A tryptophan sits in a loop on the barrier-to-autointegration factor-like protein of Cololabis saira, offering a binder a broad aromatic face and a ring NH that can donate a hydrogen bond. Here an antibody Fv is edited against that loop and the neighboring helices, one step at a time. All the structures and binding effects are computed, and none has been measured.

The target sequence: MADDTKKHRAFVAELMWSKPVTALPGIGEKKLGKNLRTQGFTRASAVLGHFVQMGRDPEKFKKWLKDDIRAKIHQADLCTRALVEWCDAFL

The starting design: VH: EVKLVESGGGLVQPGGSLKLSCATSGFTFSSSDLYWVRQNSEKRLEWVAFILYDYDLKFYADIVKGRFTISRDNAKNTLYLQMSRLKSEDTAMYYCTRSRELDTPEKPGVVFMADWGQGTLVTVSA VL: DIQMTQTTSSLSASLGDRVTISCRASQDISGYLNWYQQKPDGTVKLLIFYADSLHSGVPSRFSGSGSGTDYSLTISNLEQEDIATYFCQQNKYMPPTFGGGTKLEIL

Predicted structure:
Amino acid sequence: MADDTKKHRAFVAELMWSKPVTALPGIGEKKLGKNLRTQGFTRASAVLGHFVQMGRDPEKFKKWLKDDIRAKIHQADLCTRALVEWCDAFL
Amino acid sequence: EVKLVESGGGLVQPGGSLKLSCATSGFTFSSSDLYWVRQNSEKRLEWVAFILYDYDLKFYADIVKGRFTISRDNAKNTLYLQMSRLKSEDTAMYYCTRSRELDTPEKPGVVFMADWGQGTLVTVSA
Amino acid sequence: DIQMTQTTSSLSASLGDRVTISCRASQDISGYLNWYQQKPDGTVKLLIFYADSLHSGVPSRFSGSGSGTDYSLTISNLEQEDIATYFCQQNKYMPPTFGGGTKLEIL
């Protein structure tokens, strides 16, 4: 929990351009990071681009994370909240 | 050999518009992140906009949001900056740059402007 | 925005000297700092990235150091071609920001 909060604060405050997908809150190296890379998402900005392409719709994006990337509900929520906050701050 | 060549600068009245071009060669344009950076008469460098190759995501400095649009044409290997509602404080030399990155355990998430063009001068004067 | 400060705007030195140019960030940037050289003709080149990593093709007389908020560029054995303005730039936080530059002149 404290680790998730720290990861969230770092992500939303920092440049994401070259960061790996595992910099996204809720996305770990062993499962979701591998699943994202298998789907062609290697950089965090590629996942951000996908979120933007979906109209920045949190419910559509969470569903994609759960259905296609196999995220659990909590993991999908953490990732989506971070992207929403980042976009609100910098887009 | 990497080349970036800006063009389209000139003299314009306040409220006017200009479109800058940056013709490139010597690297894979469609998979590169690209920036516009400007330098004013006081020699201060300021980031203006960038475009990521991921879905052509675009980001702007607050002072140009709503007035400037970055874009690119992968078929022509050319980056653009459409500038509208120009102000005197937009007077600057405009550079395009190619970004490079490293992400290793030793150098995590490192980004730098590896290659720069010669610049094109924009002067906004009544 | 992260303020990048180069307090020395102009510096004079002799051929063969060692010079050090300082750069300070308004908060910790954890080594995400780049150095650029701008020649008098306006040409800009990357020298150093990630505080101390030398870019390909840059002479070894250039070196970078620092951490946290305080960074330096050192030029050893100064040569005529080193007449330029040197800019630091942080790339940890949005937006990327540059120092004001240090103009190096050779006596």
């Amino acid at each position: 929990m404290a680790d998730d909060t720290k990861k969230h604060r770092a992500f939303v405050a920092e440049l994401m351009w070259s960061k790996p997908v595992t910099a996204l809150p809720g996305i770990g190296e062993k499962k979701l990071g591998k699943n994202l890379r298998t789907q062609g998402f290697t950089r965090a900005s590629a996942v951000l681009g996908h979120f933007v392409q979906m109209g920045r719709d949190p419910e559509k994006f969470k569903k994609w994370l759960k259905d296609d990337i196999r995220a659990k509900i909590h993991q999908a929520d953490l990732c989506t909240r971070a992207l929403v906050e980042w976009c609100d701050a910098f887009l | 050999e990497v080349k970036l060549v800006e063009s389209g600068g000139g003299l314009v009245q306040p409220g006017g518009s200009l479109k800058l071009s940056c013709a490139t060669s010597g690297f894979t344009f469609s998979s590169s992140d690209l920036y516009w950076v400007r330098q004013n008469s006081e020699k201060r460098l300021e980031w203006v906009a960038f475009i990521l190759y991921d879905y052509d995501l675009k980001f702007y400095a607050d002072i140009v949001k709503g007035r400037f649009t970055i874009s690119r044409d992968n078929a022509k290997n050319t980056l653009y900056l459409q500038m509208s509602r120009l102000k005197s404080e937009d007077t600057a030399m405009y550079y395009c740059t190619r970004s490079r990155e490293l992400d290793t355990p030793e150098k995590p998430g490192v980004v730098f402007m590896a290659d720069w063009g010669q610049g094109t001068l924009v002067t906004v004067s009544a | 925005d992260i303020q990048m400060t180069q307090t020395t705007s102009s510096l004079s030195a002799s051929l063969g000297d060692r010079v050090t140019i300082s750069c300070r960030a308004s908060q910790d940037i954890s080594g995400y700092l780049n150095w650029y050289q701008q020649k008098p003709d306006g040409t800009v080149k990357l020298l150093i990235f990630y505080a101390d990593s030398l870019h390909s093709g840059v002479p070894s007389r250039f070196s970078g150091s620092g951490s946290g908020t305080d960074y330096s560029l050192t030029i050893s054995n100064l040569e005529q071609e080193d007449i330029a303005t040197y800019f630091c730039q942080q790339n940890k936080y949005m937006p990327p920001t540059f120092g004001g530059g240090t103009k190096l002149e050779i006596l």

Numbering is sequential along each chain. Antibody residues carry HC or LC, for heavy or light chain, and unmarked residues are the target's. At the start, CDR-H2 and CDR-L3 both touch the tryptophan, Trp17. CDR-H2 also lies along the helix from Ser45 to Gln53, while HC Asp33, HC Asp54 and HC Glu101 form salt bridges with Arg43.

The first step is LC M94F. In CDR-L3, LC Met94 rests against Leu15, Trp17 and Phe90. In simulations of the complex, the variant binds about as favorably as the starting design. The phenylalanine meets the same residues, so one hydrophobic side chain seems able to stand in for the other here. The methionine stays.

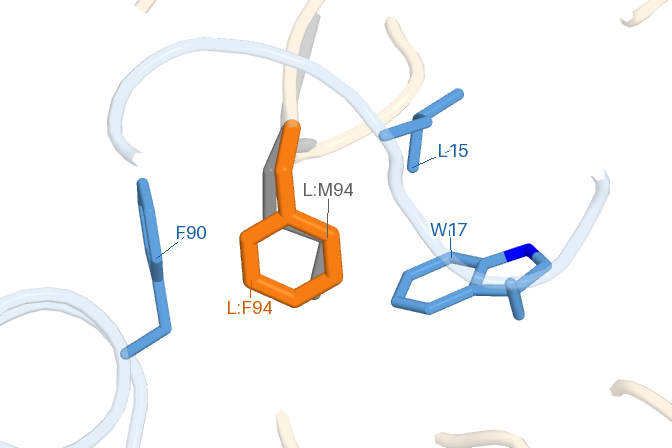
LC M94F beside Leu15, Trp17 and Phe90, with the old side chain in gray, the new one in orange and target residues in blue. Throughout, dashed lines are the polar contacts of just the one model drawn; the text follows the consensus of the predictions, so the two can differ.

HC Y55F removes the hydroxyl from a CDR-H2 tyrosine that lies over Gly49, His50 and Gln53. The variant shows essentially unchanged predicted binding. The ring covers the same stretch of helix, which suggests the hydroxyl adds little at this stage. The tyrosine is retained.

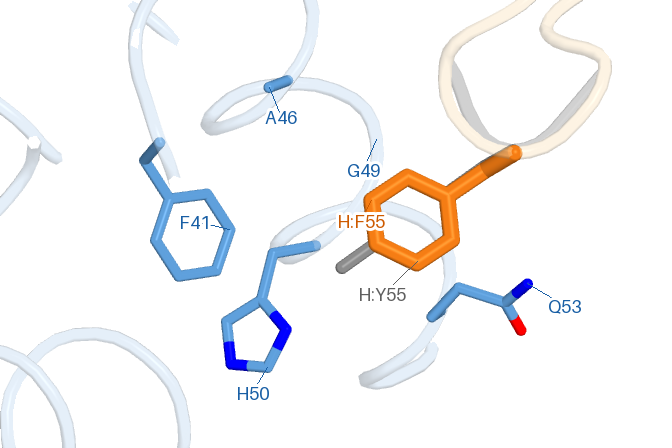
HC Y55F with Gly49, His50 and Gln53.

Further along CDR-H2, HC F59I replaces a ring touching Leu48, Trp86 and Leu91. In the model, it appears beneficial to binding, and this becomes the best design so far. The isoleucine gives up Leu48, keeps the other partners and reaches Trp17. Elsewhere, framework HC Lys65 gains a hydrogen bond to the backbone of Phe90. A compact, branched side chain may let the surfaces settle together more comfortably.

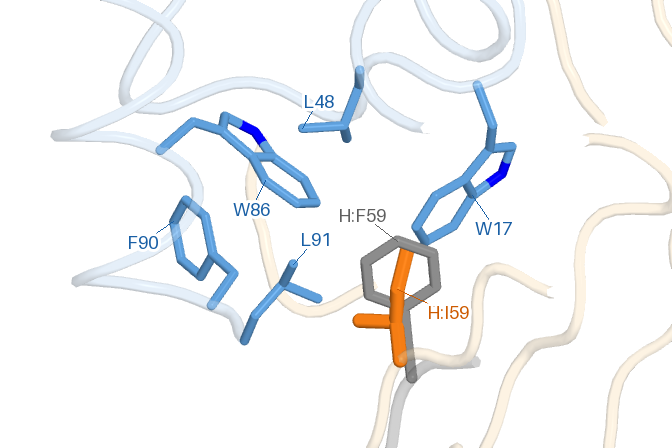
HC F59I among Trp17, Leu48, Trp86 and Leu91.

LC M94F now returns on the updated design, where LC Met94 also touches Trp86 and makes a backbone hydrogen bond with Ala13. The variant's predicted binding falls far short of the best design so far, and the edit is dropped. Phenylalanine has neither of those added contacts, and LC Lys92 loses touch with Glu14. The flexible methionine apparently suits the adjusted interface in a way a rigid ring cannot.

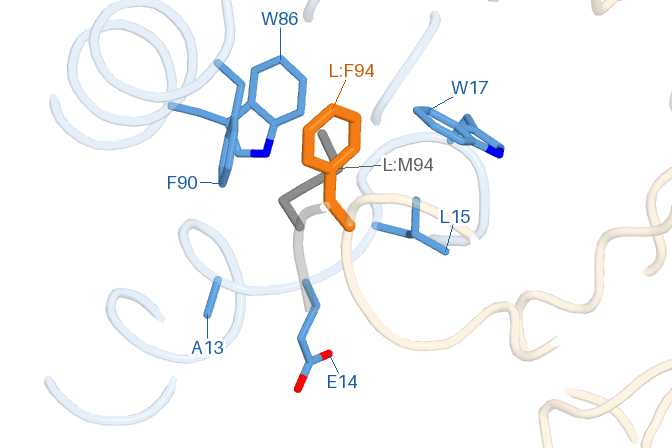
LC M94F with Ala13, Leu15, Trp17, Trp86 and Phe90.

In CDR-H3, HC V111N puts an amide in place of a valine that leans on Trp17 and Ser18. Applied to this binder, it yields a tighter predicted binder and is carried forward. The asparagine hydrogen-bonds to Ser18, while the backbone bond from HC Gly109 to that serine disappears. A polar neighbor plausibly suits the serine better, though with one bond traded for another, the explanation is tentative.

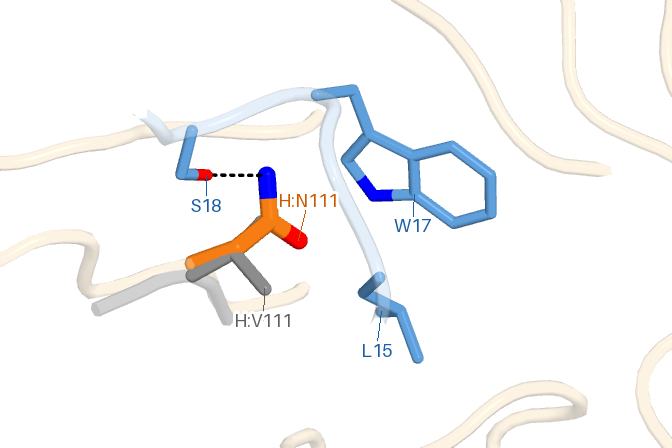
HC V111N beside Trp17 and Ser18.

With the asparagine in place, LC M94F is tried again. LC Met94 still bonds to the Ala13 backbone and touches Leu15, Trp17, Trp86 and Phe90. My reading of the prediction is that the edit weakens binding, so methionine remains. This time the Ala13 bond survives, but the ring again misses Trp86. That may be why the swap is harmless only in the starting design, where methionine has no Trp86 contact to lose.

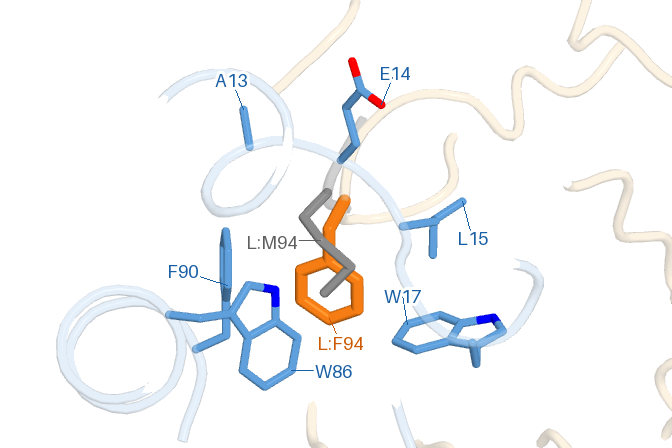
LC M94F amid Ala13, Leu15, Trp17, Trp86 and Phe90.

HC I59L exchanges isoleucine, which at this point touches only Trp17, for its isomer. In simulations, the variant binds far less favorably than the best design so far and is set aside. Leucine reaches Trp17, Trp86 and Leu91, so its own contacts do not explain the drop. HC Leu52, HC Glu101 and LC Pro96 each lose a contact, hinting that moving the branch point disturbs the wider fit.

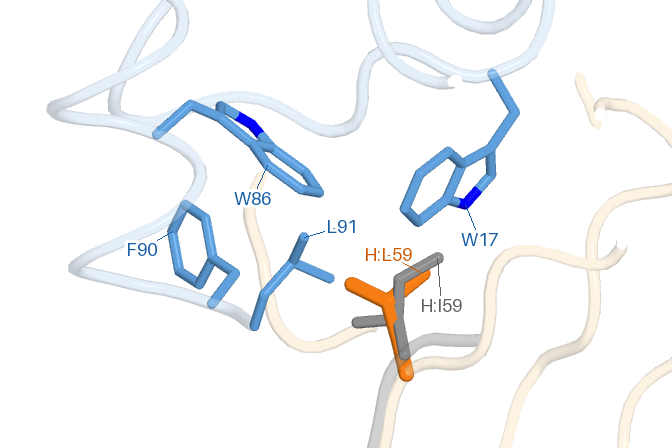
HC I59L with Trp17, Trp86 and Leu91.

Next comes HC E101T, at a CDR-H3 glutamate that touches Ser18 and forms a salt bridge with Arg43. The variant shows better predicted binding and becomes the best design so far. Threonine keeps only the Ser18 contact. HC Gly109 regains its backbone bond to that serine, and HC Asn111 loses its own bond there. With aspartates already serving Arg43, another acid may be redundant, and a shorter, neutral side chain may be easier to accommodate.

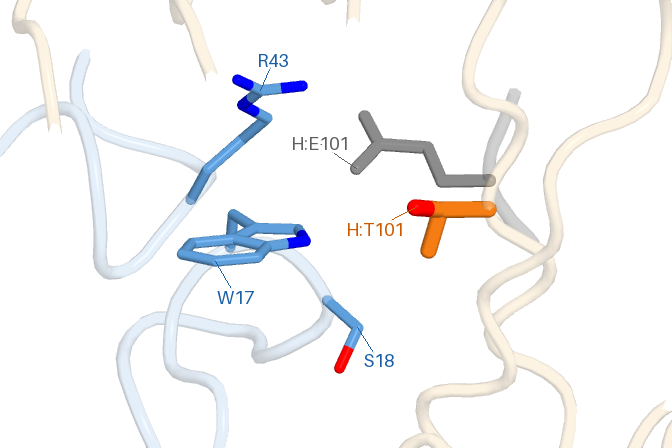
HC E101T near Ser18 and Arg43.

HC L57F enlarges a CDR-H2 leucine that sits against Leu48 and Val52. In the model, it appears severely detrimental to binding, and the leucine stays. The ring touches Met16, Leu48, Trp86 and Leu91, but HC Leu52 comes away from Trp17 and HC Asp54 loses its hydrogen bond to Ser45. The extra bulk probably finds room at the expense of the rest of the loop.

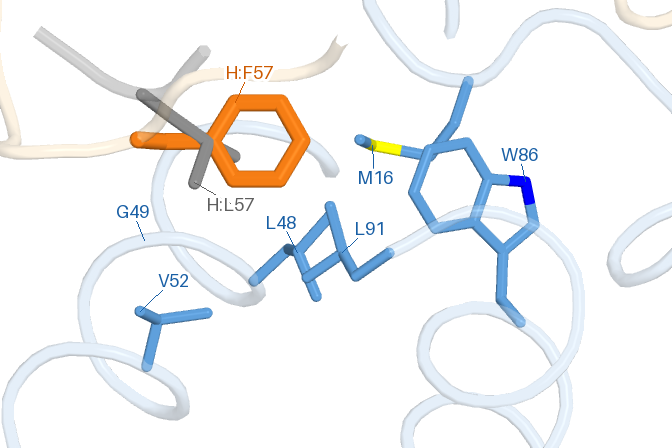
HC L57F among Met16, Leu48, Val52, Trp86 and Leu91.

HC Y55S shrinks the tyrosine covering Gly49, His50 and Gln53. The variant's computed binding underperforms the best design so far, so it is not kept. Serine finds no stable partner. HC Asp56 picks up Gly49 and Gln53, but HC Asp54 loses both its Arg43 salt bridge and its Ser45 hydrogen bond. Since phenylalanine is tolerated here, the ring is likely what counts, lying flat where glycine leaves the helix open and steadying CDR-H2.

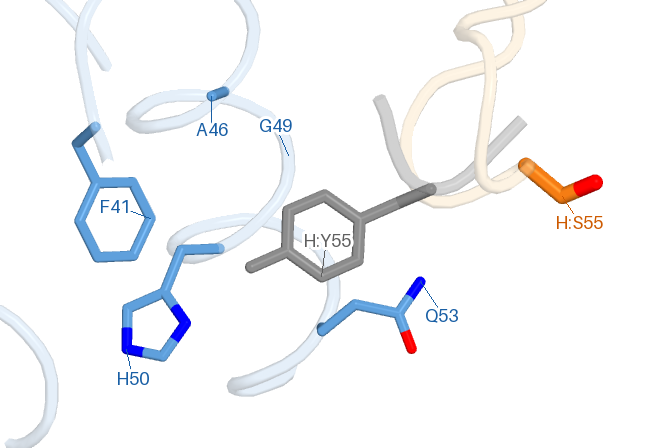
HC Y55S with Gly49, His50 and Gln53.

In CDR-H3, HC D103Y replaces an aspartate whose only partner is Pro20. The edit yields a binder predicted to be about equivalent to the best design so far. Tyrosine spreads across Ser18, Lys19 and Pro20, yet the added coverage brings no clear gain, perhaps because this is the rim of the site. The aspartate stays.

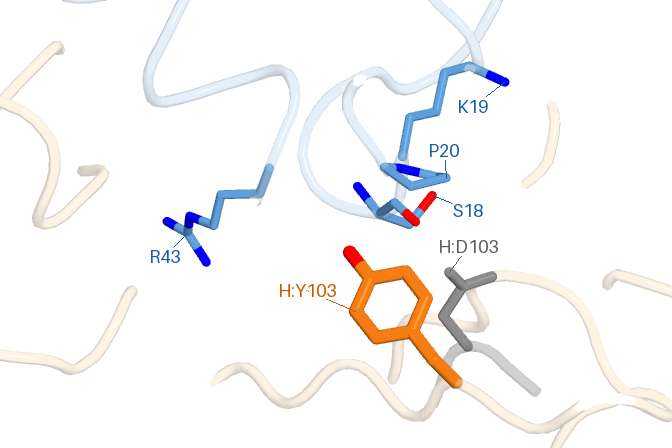
HC D103Y alongside Ser18, Lys19 and Pro20.

HC Y35F takes the hydroxyl off a CDR-H1 tyrosine that now both touches Trp17 and hydrogen-bonds to it. Going by the prediction, I expect it to weaken binding, and it is left behind. Phenylalanine cannot make the bond and only grazes the tryptophan. The same swap is neutral at HC position 55, but here the hydroxyl has a partner and seems to help hold the ring against it.

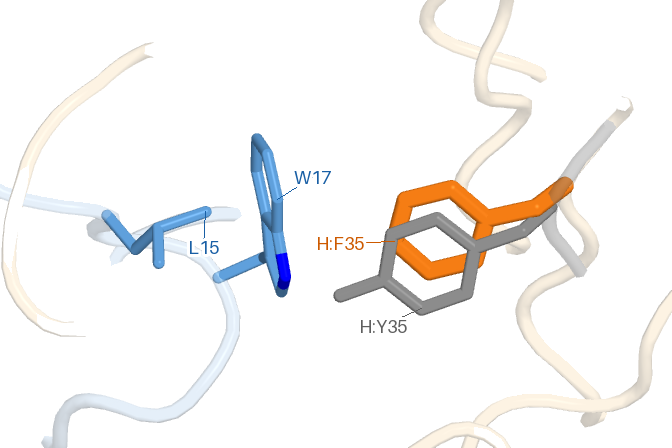
HC Y35F beside Leu15 and Trp17.

HC G109R adds a long, charged side chain to the CDR-H3 glycine whose backbone bonds to Ser18. In simulations, the variant binds much less favorably than the best design so far, and glycine is retained. The backbone bond persists and arginine reaches Lys19 and Pro20, while HC Asp103 loses Pro20. Placing a positive charge near Lys19 may be costly, as may giving up glycine's backbone freedom.

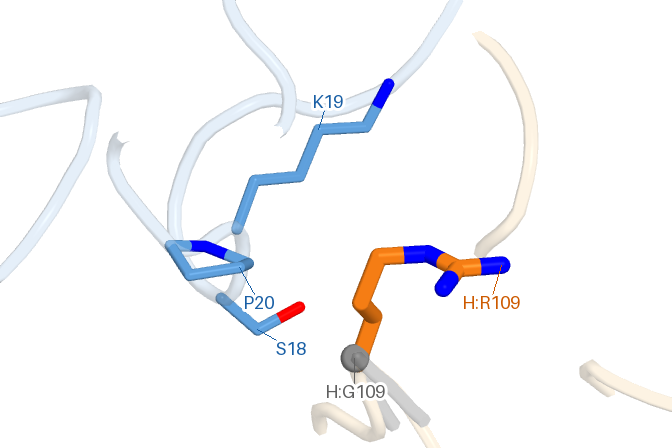
HC G109R with Ser18, Lys19 and Pro20.

HC F50H changes a CDR-H2 ring that rests against Trp17. The variant shows improved predicted binding and takes over as the best design so far. Histidine touches the same tryptophan, while HC Leu52 loses Ser45 and HC Leu57 loses Val52. These contacts do not account for the gain, though a smaller, more polar ring may simply fit better beside Trp17.

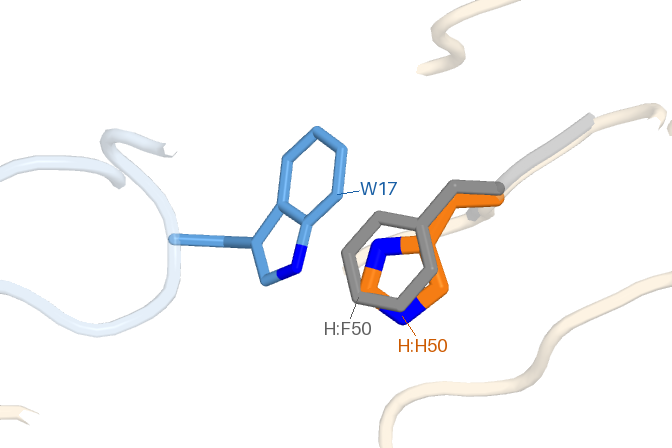
HC F50H next to Trp17.

In CDR-L3, LC K92V replaces a lysine that touches Glu14 and shares a backbone hydrogen bond with Leu15. In the model, it appears strongly detrimental to binding and is discarded. Valine keeps both interactions, so the cause is not obvious from this position's contacts. Losing a positive charge near Glu14 could matter, and so could the loss of contact between framework HC Trp47 and Trp17.

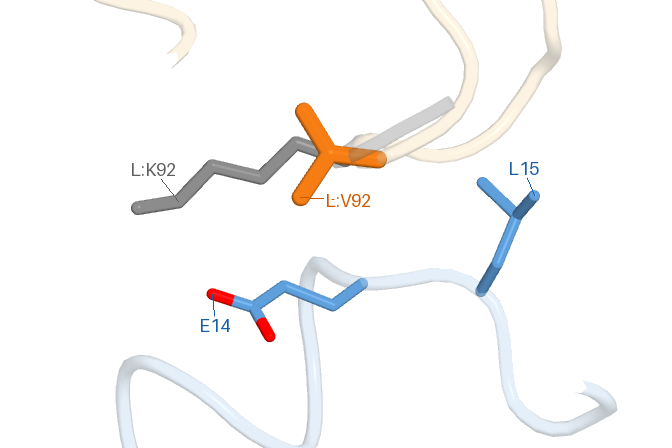
LC K92V beside Glu14 and Leu15.

HC H50M puts a flexible chain in place of the histidine ring against Trp17. The variant's predicted binding trails the best design so far, so histidine stays. Methionine still touches the tryptophan, but HC Tyr35 and HC Trp47 no longer lie against it, and HC Tyr55 loses a hydrogen bond it has by now formed with the target's His50. Taken with the phenylalanine result, this suggests that a compact, polar ring best organizes the residues around Trp17.

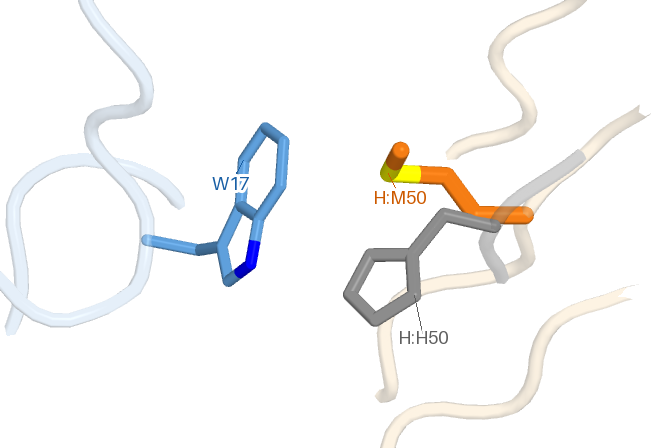
HC H50M next to Trp17.

The best design overall carries HC F50H/F59I/E101T/V111N with the light chain unchanged. It is predicted to bind far better than the start, and its interface is modelled with confidence.

The final design: VH: EVKLVESGGGLVQPGGSLKLSCATSGFTFSSSDLYWVRQNSEKRLEWVAHILYDYDLKIYADIVKGRFTISRDNAKNTLYLQMSRLKSEDTAMYYCTRSRTLDTPEKPGVNFMADWGQGTLVTVSA VL: DIQMTQTTSSLSASLGDRVTISCRASQDISGYLNWYQQKPDGTVKLLIFYADSLHSGVPSRFSGSGSGTDYSLTISNLEQEDIATYFCQQNKYMPPTFGGGTKLEIL

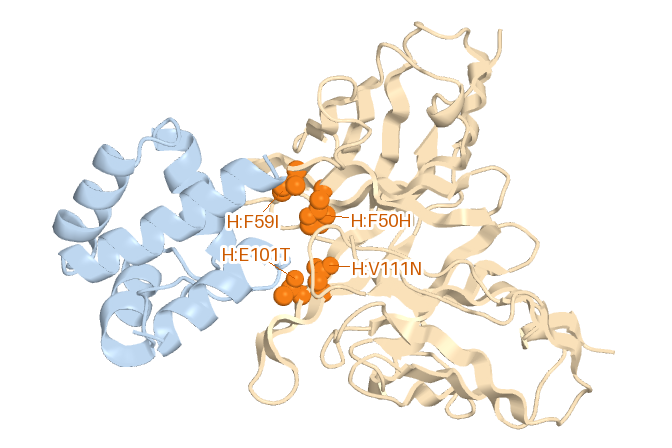
The whole final complex, with the target in pale blue, the binder in pale orange and the side chains that differ from the start as orange spheres.

What the predictions favor on this target is a close-fitting enclosure for Trp17: a hydrogen-bonding tyrosine at HC 35, histidine at HC 50, isoleucine at HC 59 and flexible methionine at LC 94, with the last two also reaching Trp86. Around Ser18, they favor small or polar residues, namely threonine at HC 101, glycine at HC 109 and asparagine at HC 111. The helix is best served by an aromatic ring at HC 55 and by leucine at HC 57. HC Asp33 and HC Asp54, neither of them edited, pair with Arg43, and lysine is preferred to valine at LC 92, near Glu14.

The predictions argue against phenylalanine at HC 57 or, once the interface has adjusted, at LC 94. They also disfavor leucine at HC 59, arginine beside Lys19, and removing either the HC Tyr35 hydroxyl or the HC Tyr55 ring. Touching more of the target is no guarantee of better predicted binding, so judge each side chain by what happens to its neighbors as well.